Designing a minibinder against a Symbiodinium DUF2062 protein

The target is a DUF2062 domain-containing protein from Symbiodinium, and the sequence used here may be just one domain of it. Its binding site is a largely hydrophobic surface of helices, together with a proline-rich loop and a second loop that carries positive charge.

Target sequence: MSLQCFRRQMRCLRQEGVRTWCQRHIDIHLIQPAREMTRQQVIVSAGVGFWGGLFPVPPCTMPATLFCITMYSAGVPKMQRFSLPMASVAVIINELSLPADLAMMPCFIMLGQSAYRSITGEDLAPCSEILKNIQAKPVETLRHFSTSFGLGIAVWTLTTPLVLGKIRVFGALSRLC

The starting binder has 63 residues, with two helices joined by a loop: GGHHSFHDFVRRTNFILFEYFEEVMAEYEELRRANADGDDDEDLRLLIEKFFKYLRLAAKALQ

Predicted structure:
Amino acid sequence: MSLQCFRRQMRCLRQEGVRTWCQRHIDIHLIQPAREMTRQQVIVSAGVGFWGGLFPVPPCTMPATLFCITMYSAGVPKMQRFSLPMASVAVIINELSLPADLAMMPCFIMLGQSAYRSITGEDLAPCSEILKNIQAKPVETLRHFSTSFGLGIAVWTLTTPLVLGKIRVFGALSRLC
Amino acid sequence: GGHHSFHDFVRRTNFILFEYFEEVMAEYEELRRANADGDDDEDLRLLIEKFFKYLRLAAKALQ
């Protein structure tokens, strides 16, 4: 069961230390799967995982990555769709992208707020207020400023087809080398 | 202090959801292999089904 697996992982973390656990986790879920993959597959999976990892609601980047996998797969033939090794790479890149996600979250939110102001004339609470509160009360801040996070999600979602298209092209170009 | 950082909250949430992500992708891969003669539309339907299963699992796990 998933709960027993989670408890086992936490027990291993305490026993072997954070560094050793991270090295083993990366080896099992990134390095070993990548050895089974073509260059194009690595580039596509890493790109999709990174973009999903930039989703402007950081606790939800895993669902966002699976959404990106699904959307990418809808635009390619069955043979080019994500395999299990590609999904593993995407998830690890998603996990490694957290610093970039936190840096880009204000950008998505501010763009969404700017568009909202242009359409409705109404100003929303400044992003600096959100950033102040997110550290102390993350769940309450997500709920209280839900409109602003929703606008950030909208910007990210509308940008996603363009980004996935660029990842597809870059992946295809990597085959020519 | 006695309050966890937002970074730690995000990491714990992703740690819980990681196993479900791997689980649904493994199921998709297995179904895709079992339906190797299926067309592109059938394969996409399988993937979309697993995406929604993942959302349900994630919602339950985070309650």
């Amino acid at each position: 069961m998933s709960l027993q697996c989670f408890r086992r992982q936490m027990r291993c973390l305490r026993q072997e230390g954070v560094r050793t656990w991270c090295q083993r986790h990366i080896d099992i879920h990134l390095i070993q799967p990548a050895r089974e993959m073509t260059r194009q597959q690595v580039i596509v999976s890493a790109g999709v995982g990174f973009w999903g990892g930039l989703f402007p609601v950081p606790p939800c980047t895993m669902p966002a990555t699976l959404f990106c996998i699904t959307m990418y797969s809808a635009g390619v033939p069955k043979m080019q769709r994500f395999s299990l090794p590609m999904a593993s790479v995407a998830v690890i890149i998603n996990e490694l992208s957290l610093p970039a996600d936190l840096a880009m979250m204000p950008c998505f939110i501010m763009l969404g707020q700017s568009a909202y102001r242009s359409i409705t004339g109404e100003d929303l609470a400044p992003c600096s207020e959100i950033l102040k509160n997110i550290q102390a009360k993350p769940v309450e801040t997500l709920r209280h400023f839900s409109t602003s996070f929703g606008l950030g999600i909208a910007v990210w979602t509308l940008t996603t087809p363009l980004v996935l298209g660029k990842i597809r092209v870059f992946g295809a170009l990597s085959r020519l080398c | 202090g006695g309050h966890h950082s937002f970074h730690d909250f995000v990491r714990r949430t992703n740690f819980i959801l990681f196993e479900y992500f791997e689980e649904v992708m493994a199921e998709y891969e297995e179904l895709r292999r079992a339906n190797a003669d299926g067309d592109d539309d059938e394969d996409l339907r399988l993937l979309i089904e697993k995406f929604f299963k993942y959302l349900r699992l994630a919602a339950k796990a985070l309650q």

All structures and all changes in binding are a computer model's assessment of predicted interfaces, and none is measured. Every edit is to the binder. Each mutant is made from and compared with the reference, meaning the best design so far.

Mutant 1. Problem: What happens on changing phenylalanine 21 to methionine in the first helix? Solution: The mutant is less likely to bind, by the model, and is set aside. The Phe21 ring lies against the target's Thr65, Leu66, Ile69, Ala87 and Val91. Methionine keeps Leu66 and Val91 and reaches Met62, but loses the rest. A slim, flexible chain probably fills this hydrophobic patch less well than a broad ring.

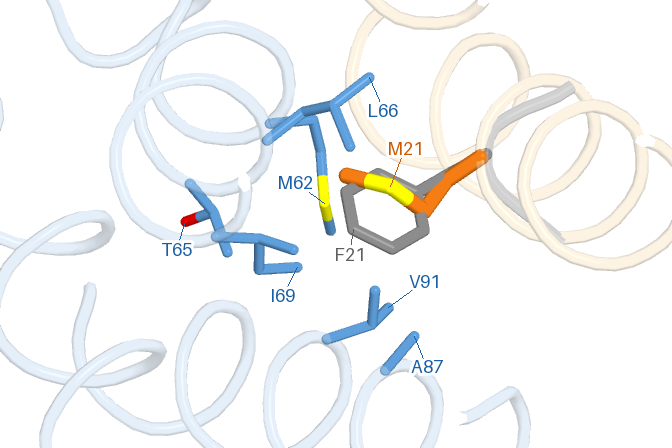
Phenylalanine 21 to methionine near the target's Leu66, Ile69, Ala87 and Val91, with the old side chain gray, the new one orange and target residues blue. Only one of the repeated predictions is pictured each time, with dashes for its possible hydrogen bonds; the text follows the consensus of the predictions, so the two can differ.

Mutant 2. Problem: How does aspartate 43 to glutamate, in the second helix, affect the design? Solution: It is predicted to be damaging, so Asp43 stays. Glutamate retains the salt bridge to the target's Arg81 and adds one to Lys78. However, the binder's Gly38 and Asp40 lose their hydrogen bonds to Lys78, and its Arg32 loses one to the target's Phe82 backbone. The longer side chain may gain its charge pair at the expense of the surrounding fit.

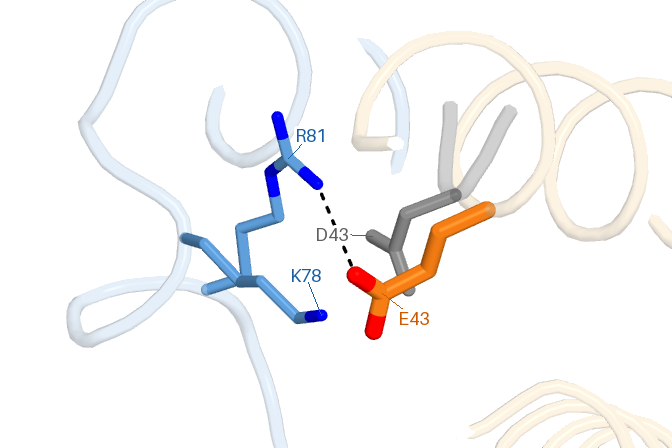
Aspartate 43 to glutamate, with the target's Lys78 and Arg81.

Mutant 3. Problem: What follows from valine 24 to alanine in the first helix? Solution: The edit is predicted to be tolerated, with no real gain, and the reference is unchanged. Either residue only grazes the target's Leu66, so there is presumably little packing to lose. A new hydrogen bond from the binder's Ser5 to the target's Gln135 backbone makes no evident difference.

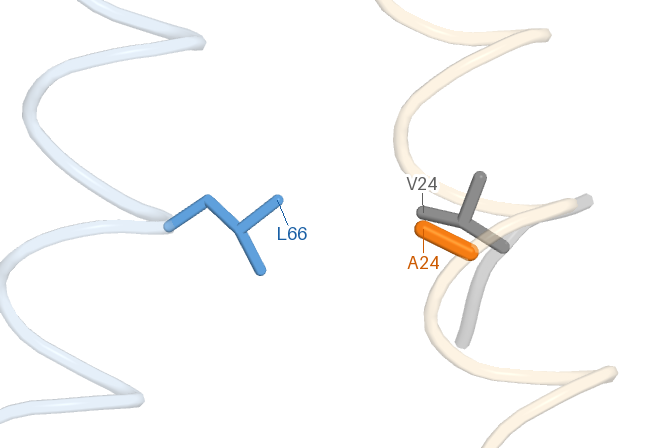
Valine 24 to alanine beside the target's Leu66.

Mutant 4. Problem: How does the binder respond to alanine 36 to proline in its loop? Solution: This mutant is superior by the score and becomes the reference. Both residues hydrogen-bond through their backbone to the target's Lys78. Elsewhere, the binder's Leu44 gains contact with the target's Ser73, while its Arg32 lets go of the target's Phe82. These small shifts do not clearly explain the gain. Proline restricts backbone motion, so it may hold the loop in a suitable shape.

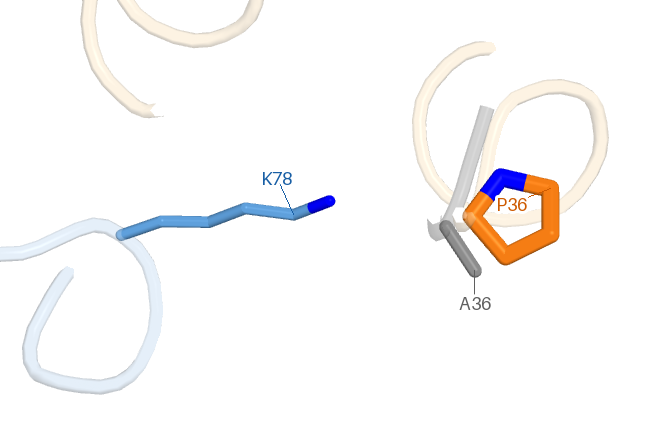
Alanine 36 to proline next to the target's Lys78.

Mutant 5. Problem: What is the effect of aspartate 40 to lysine, early in the second helix? Solution: The mutant is far less likely to bind, by the model, and is dropped. Asp40 rests against the target's Pro77 and Lys78 and hydrogen-bonds to the Lys78 backbone. Lysine gives up these contacts, bonds to the target's Val76 backbone instead, and puts a positive charge close to its Arg81. Repulsion in this already positive region is a likely cause.

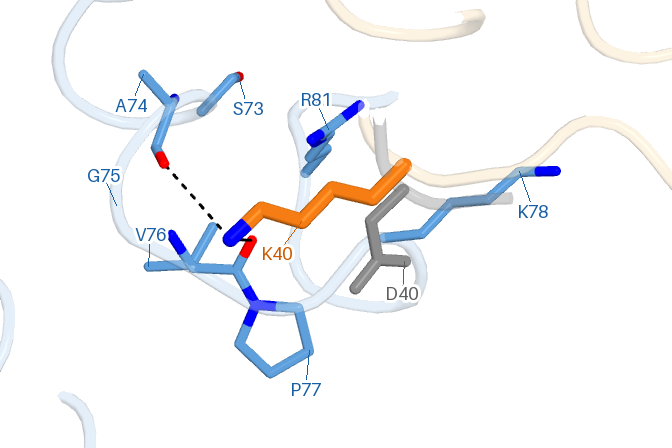
Aspartate 40 to lysine among the target's Val76, Pro77, Lys78 and Arg81.

Mutant 6. Problem: What does glutamate 22 to isoleucine do in the first helix? Solution: It is predicted to be advantageous, and the reference now carries Ile22 along with Pro36. Glutamate hydrogen-bonds to the target's His29, whereas isoleucine settles against its Ser88. The binder's Phe6, Asn14 and Phe18 also gain contacts, with the target's Pro59, Met62 and Glu95 respectively, although others lapse at its Ser73 and Ser83. An uncharged side chain may seat the helix better on this mostly nonpolar surface.

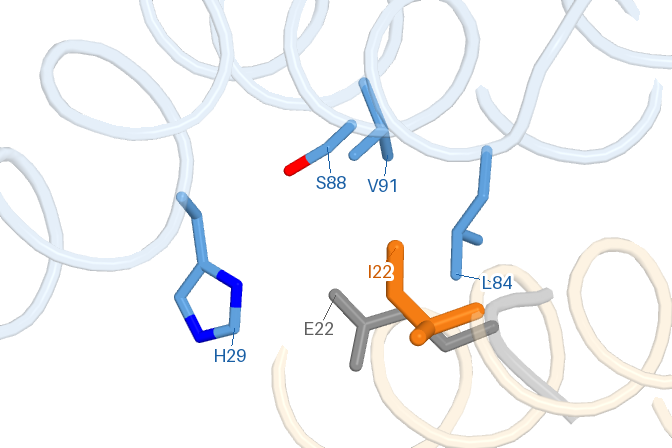
Glutamate 22 to isoleucine, with the target's His29, Leu84, Ser88 and Val91.

Mutant 7. Problem: How does phenylalanine 18 to arginine, a helical turn away, compare? Solution: The mutant is about level by the score and is not adopted. Arginine loses the ring's contacts with the target's His25, His29 and Met62, but stays against Val91 and Glu95 and forms a salt bridge with the latter. The charge pair seems to offset the lost packing.

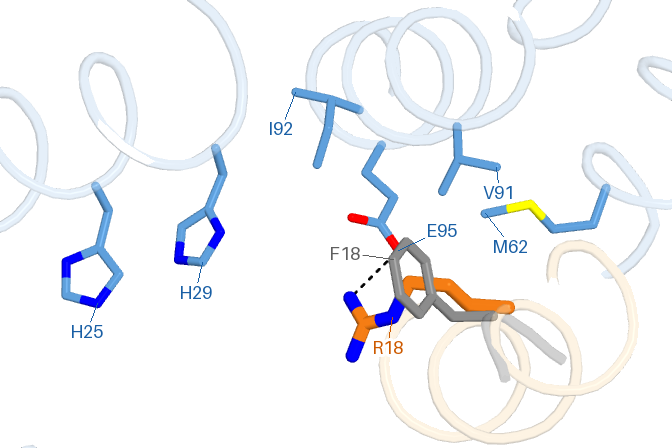
Phenylalanine 18 to arginine near the target's His25, His29, Met62, Val91 and Glu95.

Mutant 8. Problem: What comes of asparagine 14 to tyrosine, also in the first helix? Solution: Binding is about as likely as before, by the model, and Asn14 remains. Tyrosine keeps asparagine's contact with the target's Met62 and adds hydrogen bonds to its His25 and Glu95. Meanwhile, the binder's Phe6 comes away from the target's Pro58, Pro59 and Leu102, which may cancel the benefit.

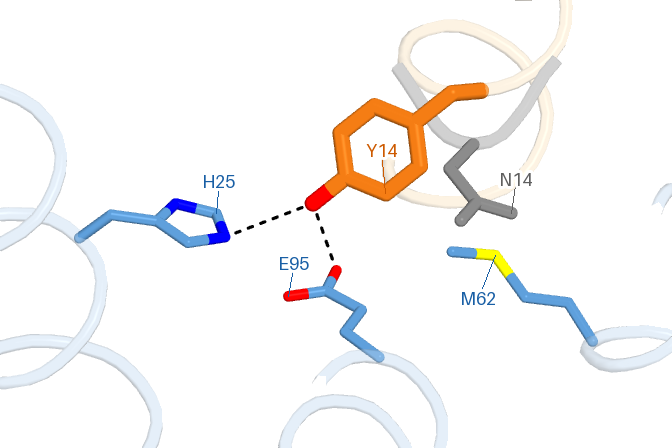
Asparagine 14 to tyrosine, with the target's His25, Met62 and Glu95.

Mutant 9. Problem: What happens when asparagine 14 to arginine, phenylalanine 18 to arginine and tyrosine 20 to leucine are combined in the first helix? Solution: The mutant is more likely to bind, by the model, and all three edits enter the reference. Where Asn14 touches only the target's Met62, Arg14 lies against Pro59 and hydrogen-bonds to Thr61 and the backbones of Pro58 and Asn94. Both new arginines form salt bridges with the target's Glu95. Tyr20 only brushes the start of the target chain, and Leu20 has no lasting contact. Arg18 alone is neutral in mutant 7, so the Arg14 network is a plausible source of the gain, but neither Arg14 nor Leu20 is tested separately.

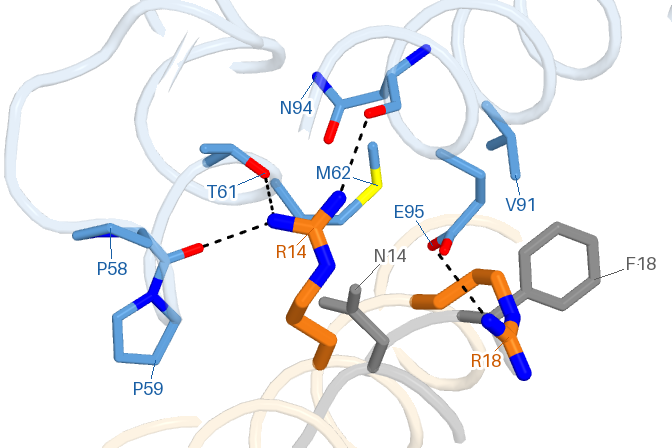
Asparagine 14 to arginine and phenylalanine 18 to arginine, with the target's Pro58, Pro59, Thr61, Asn94 and Glu95.

Mutant 10. Problem: How does the first helix take phenylalanine 6 to tyrosine, arginine 14 to lysine and glutamate 29 to lysine together? Solution: The combination is predicted to be severely damaging and is discarded. Tyr6 loses the target's Pro138. Lys14 still bonds to the target's Thr61, but lacks arginine's backbone hydrogen bonds and its salt bridge to Glu95, perhaps because an amine cannot reach as many partners as a guanidinium group. Lys29 abandons the target's Leu84, which glutamate both touches and hydrogen-bonds. The binder also shifts position, and its Phe21 leaves the target's Ile69 and Ala87. No single edit can be assigned the blame.

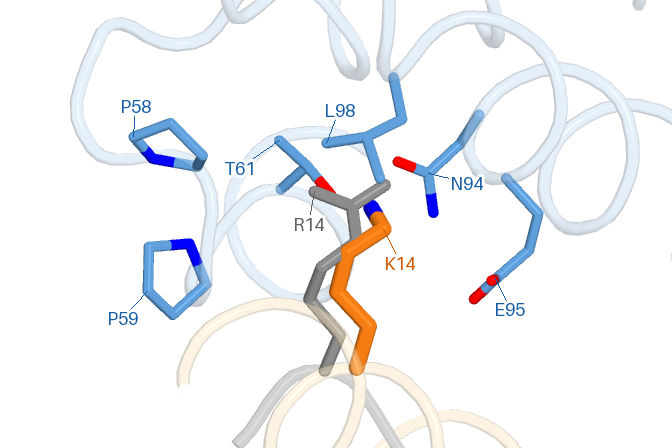
Arginine 14 to lysine near the target's Pro58, Pro59, Thr61, Asn94 and Glu95.

Mutant 11. Problem: What results from leucine 17 to valine in the middle of the first helix? Solution: The mutant is far inferior by the score, and Leu17 is retained. Leucine reaches the target's Pro63, while the shorter valine meets Met62 instead. The binder's Thr13 and Arg14 lose the target's Pro59, and its Phe9 loses Leu142, despite new contacts around the target's Pro58 and Leu98. Valine's shorter reach and weaker preference for helices may unsettle this whole stretch.

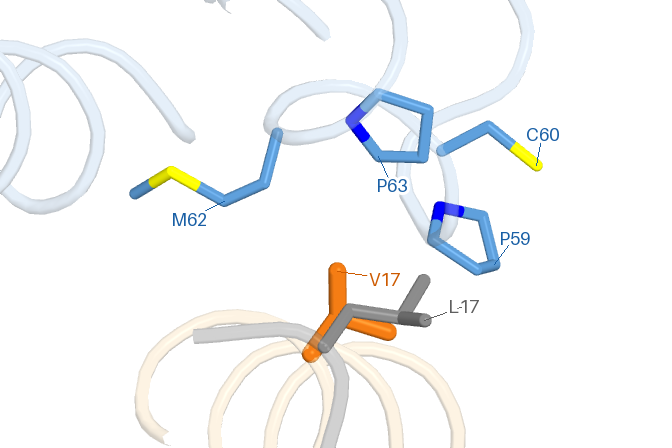
Leucine 17 to valine beside the target's Pro59, Met62 and Pro63.

Mutant 12. Problem: What does phenylalanine 21 to methionine do in the present reference? Solution: As in mutant 1, it is predicted to be damaging and is not kept. The ring now spans the target's Met62, Leu66, Ile69, Ala87 and Val91, of which methionine holds only Val91. The binder's Met25 picks up the target's Leu66, apparently without making up the loss. The same result in two backgrounds strengthens the case for a ring here.

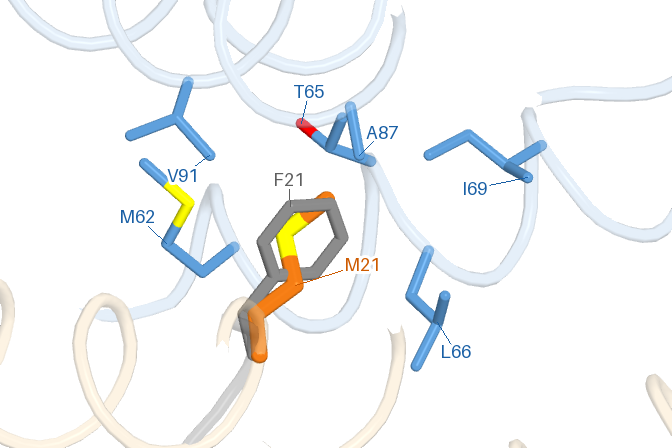
Phenylalanine 21 to methionine amid the target's Met62, Leu66, Ile69, Ala87 and Val91.

Mutant 13. Problem: How does phenylalanine 51 to leucine fare in the second helix? Solution: The model finds the mutant about equally likely to bind, so the reference stands. Both side chains touch the target's Leu66, and leucine trades its Phe67 for Thr70. This position appears to accept hydrophobic bulk with or without a ring.

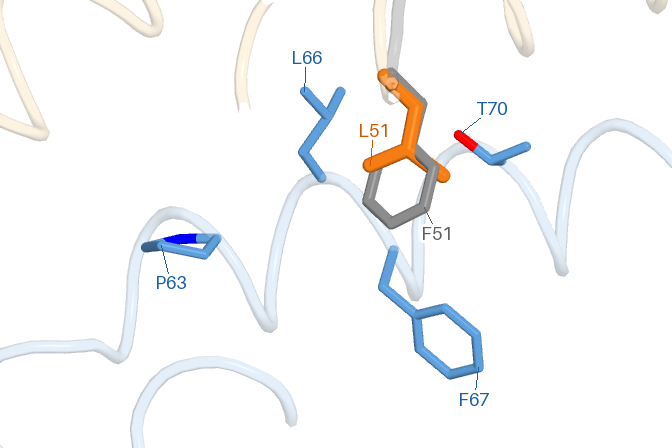
Phenylalanine 51 to leucine, with the target's Leu66, Phe67 and Thr70.

Mutant 14. Problem: What is the joint effect of phenylalanine 6 to methionine, arginine 18 to serine and tyrosine 28 to lysine in the first helix? Solution: The mutant is much less likely to bind, by the model, and none of the edits is kept. Met6 retains the target's Pro138 but loses Leu102, Ile134 and Gln135, and the binder's Phe9 detaches from the target's Pro138, Val139 and Leu142. Ser18 has a hydrogen bond to the target's Glu95 in place of arginine's salt bridge and packing. Position 28 is marginal to the interface either way. Loosening of the helix's aromatic end could explain the drop, though the edits are not separated.

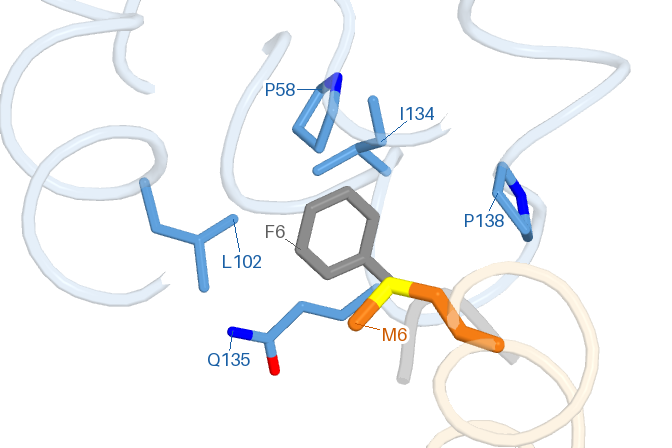
Phenylalanine 6 to methionine near the target's Leu102, Ile134, Gln135 and Pro138.

Mutant 15. Problem: What happens with leucine 17 to valine, glutamate 29 to arginine and leucine 47 to asparagine, spread over both helices? Solution: The mutant is greatly inferior by the score and is rejected. The model cannot place it reliably, so its contacts are unknown. In the reference, Leu17, Glu29 and Leu47 meet the target's Pro63, Leu84 and Thr70 respectively. Val17 alone is predicted to be very damaging in mutant 11 and may suffice here, leaving the other edits' effects uncertain.

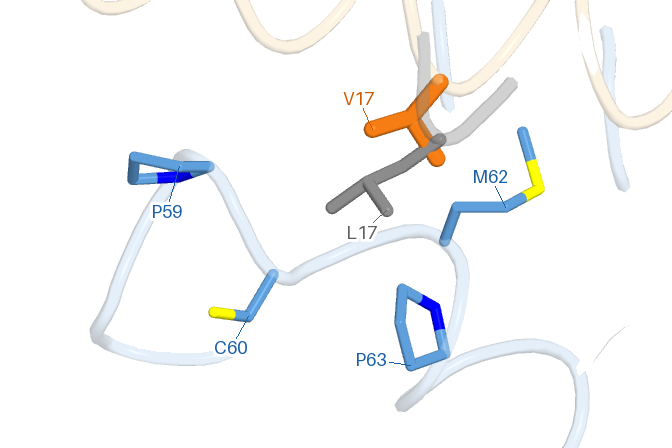
Leucine 17 to valine, with the target's Pro59, Cys60, Met62 and Pro63.

Mutant 16. Problem: What does isoleucine 48 to valine change in the second helix? Solution: The edit is predicted to be neutral, and Ile48 stays. Both residues merely skim the target's Thr70, so removing a methyl group probably costs the interface little.

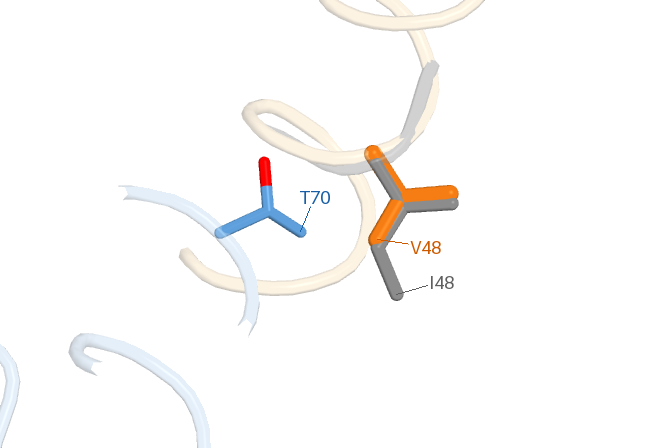
Isoleucine 48 to valine beside the target's Thr70.

The best design overall is mutant 9, which carries Arg14, Arg18, Leu20, Ile22 and Pro36. It is far more likely to bind than the starting design, by the model, and its interface is predicted with confidence.

Final sequence: GGHHSFHDFVRRTRFILRELFIEVMAEYEELRRANPDGDDDEDLRLLIEKFFKYLRLAAKALQ

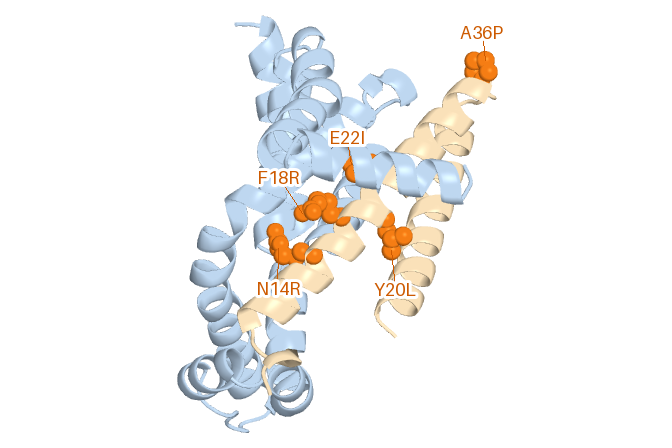
The whole final complex, with the target pale blue, the binder pale orange and side chains that differ from the start as orange spheres.

What does this target want from a binder? The predictions favor a first helix with large hydrophobic side chains: Phe21 on the target's Leu66, Ile69 and Val91, Leu17 on its Pro63, and Ile22 in place of an acid. The binder's Phe6 and Phe9 cover the patch around the target's Pro138, and its Glu29 bonds to the target's Leu84 backbone, although none of these is tested alone. Arginines at binder positions 14 and 18 pair with the target's Glu95, with support for their benefit coming only from a combined mutant.

Near the target's Lys78 and Arg81, the predictions favor proline at binder position 36 and short acidic side chains at 40 and 43. Binder position 51 accepts phenylalanine or leucine, and the peripheral positions 24 and 48 tolerate smaller residues. The model argues against methionine at 21, glutamate at 43 and, most strongly among single edits, valine at 17 or lysine at 40.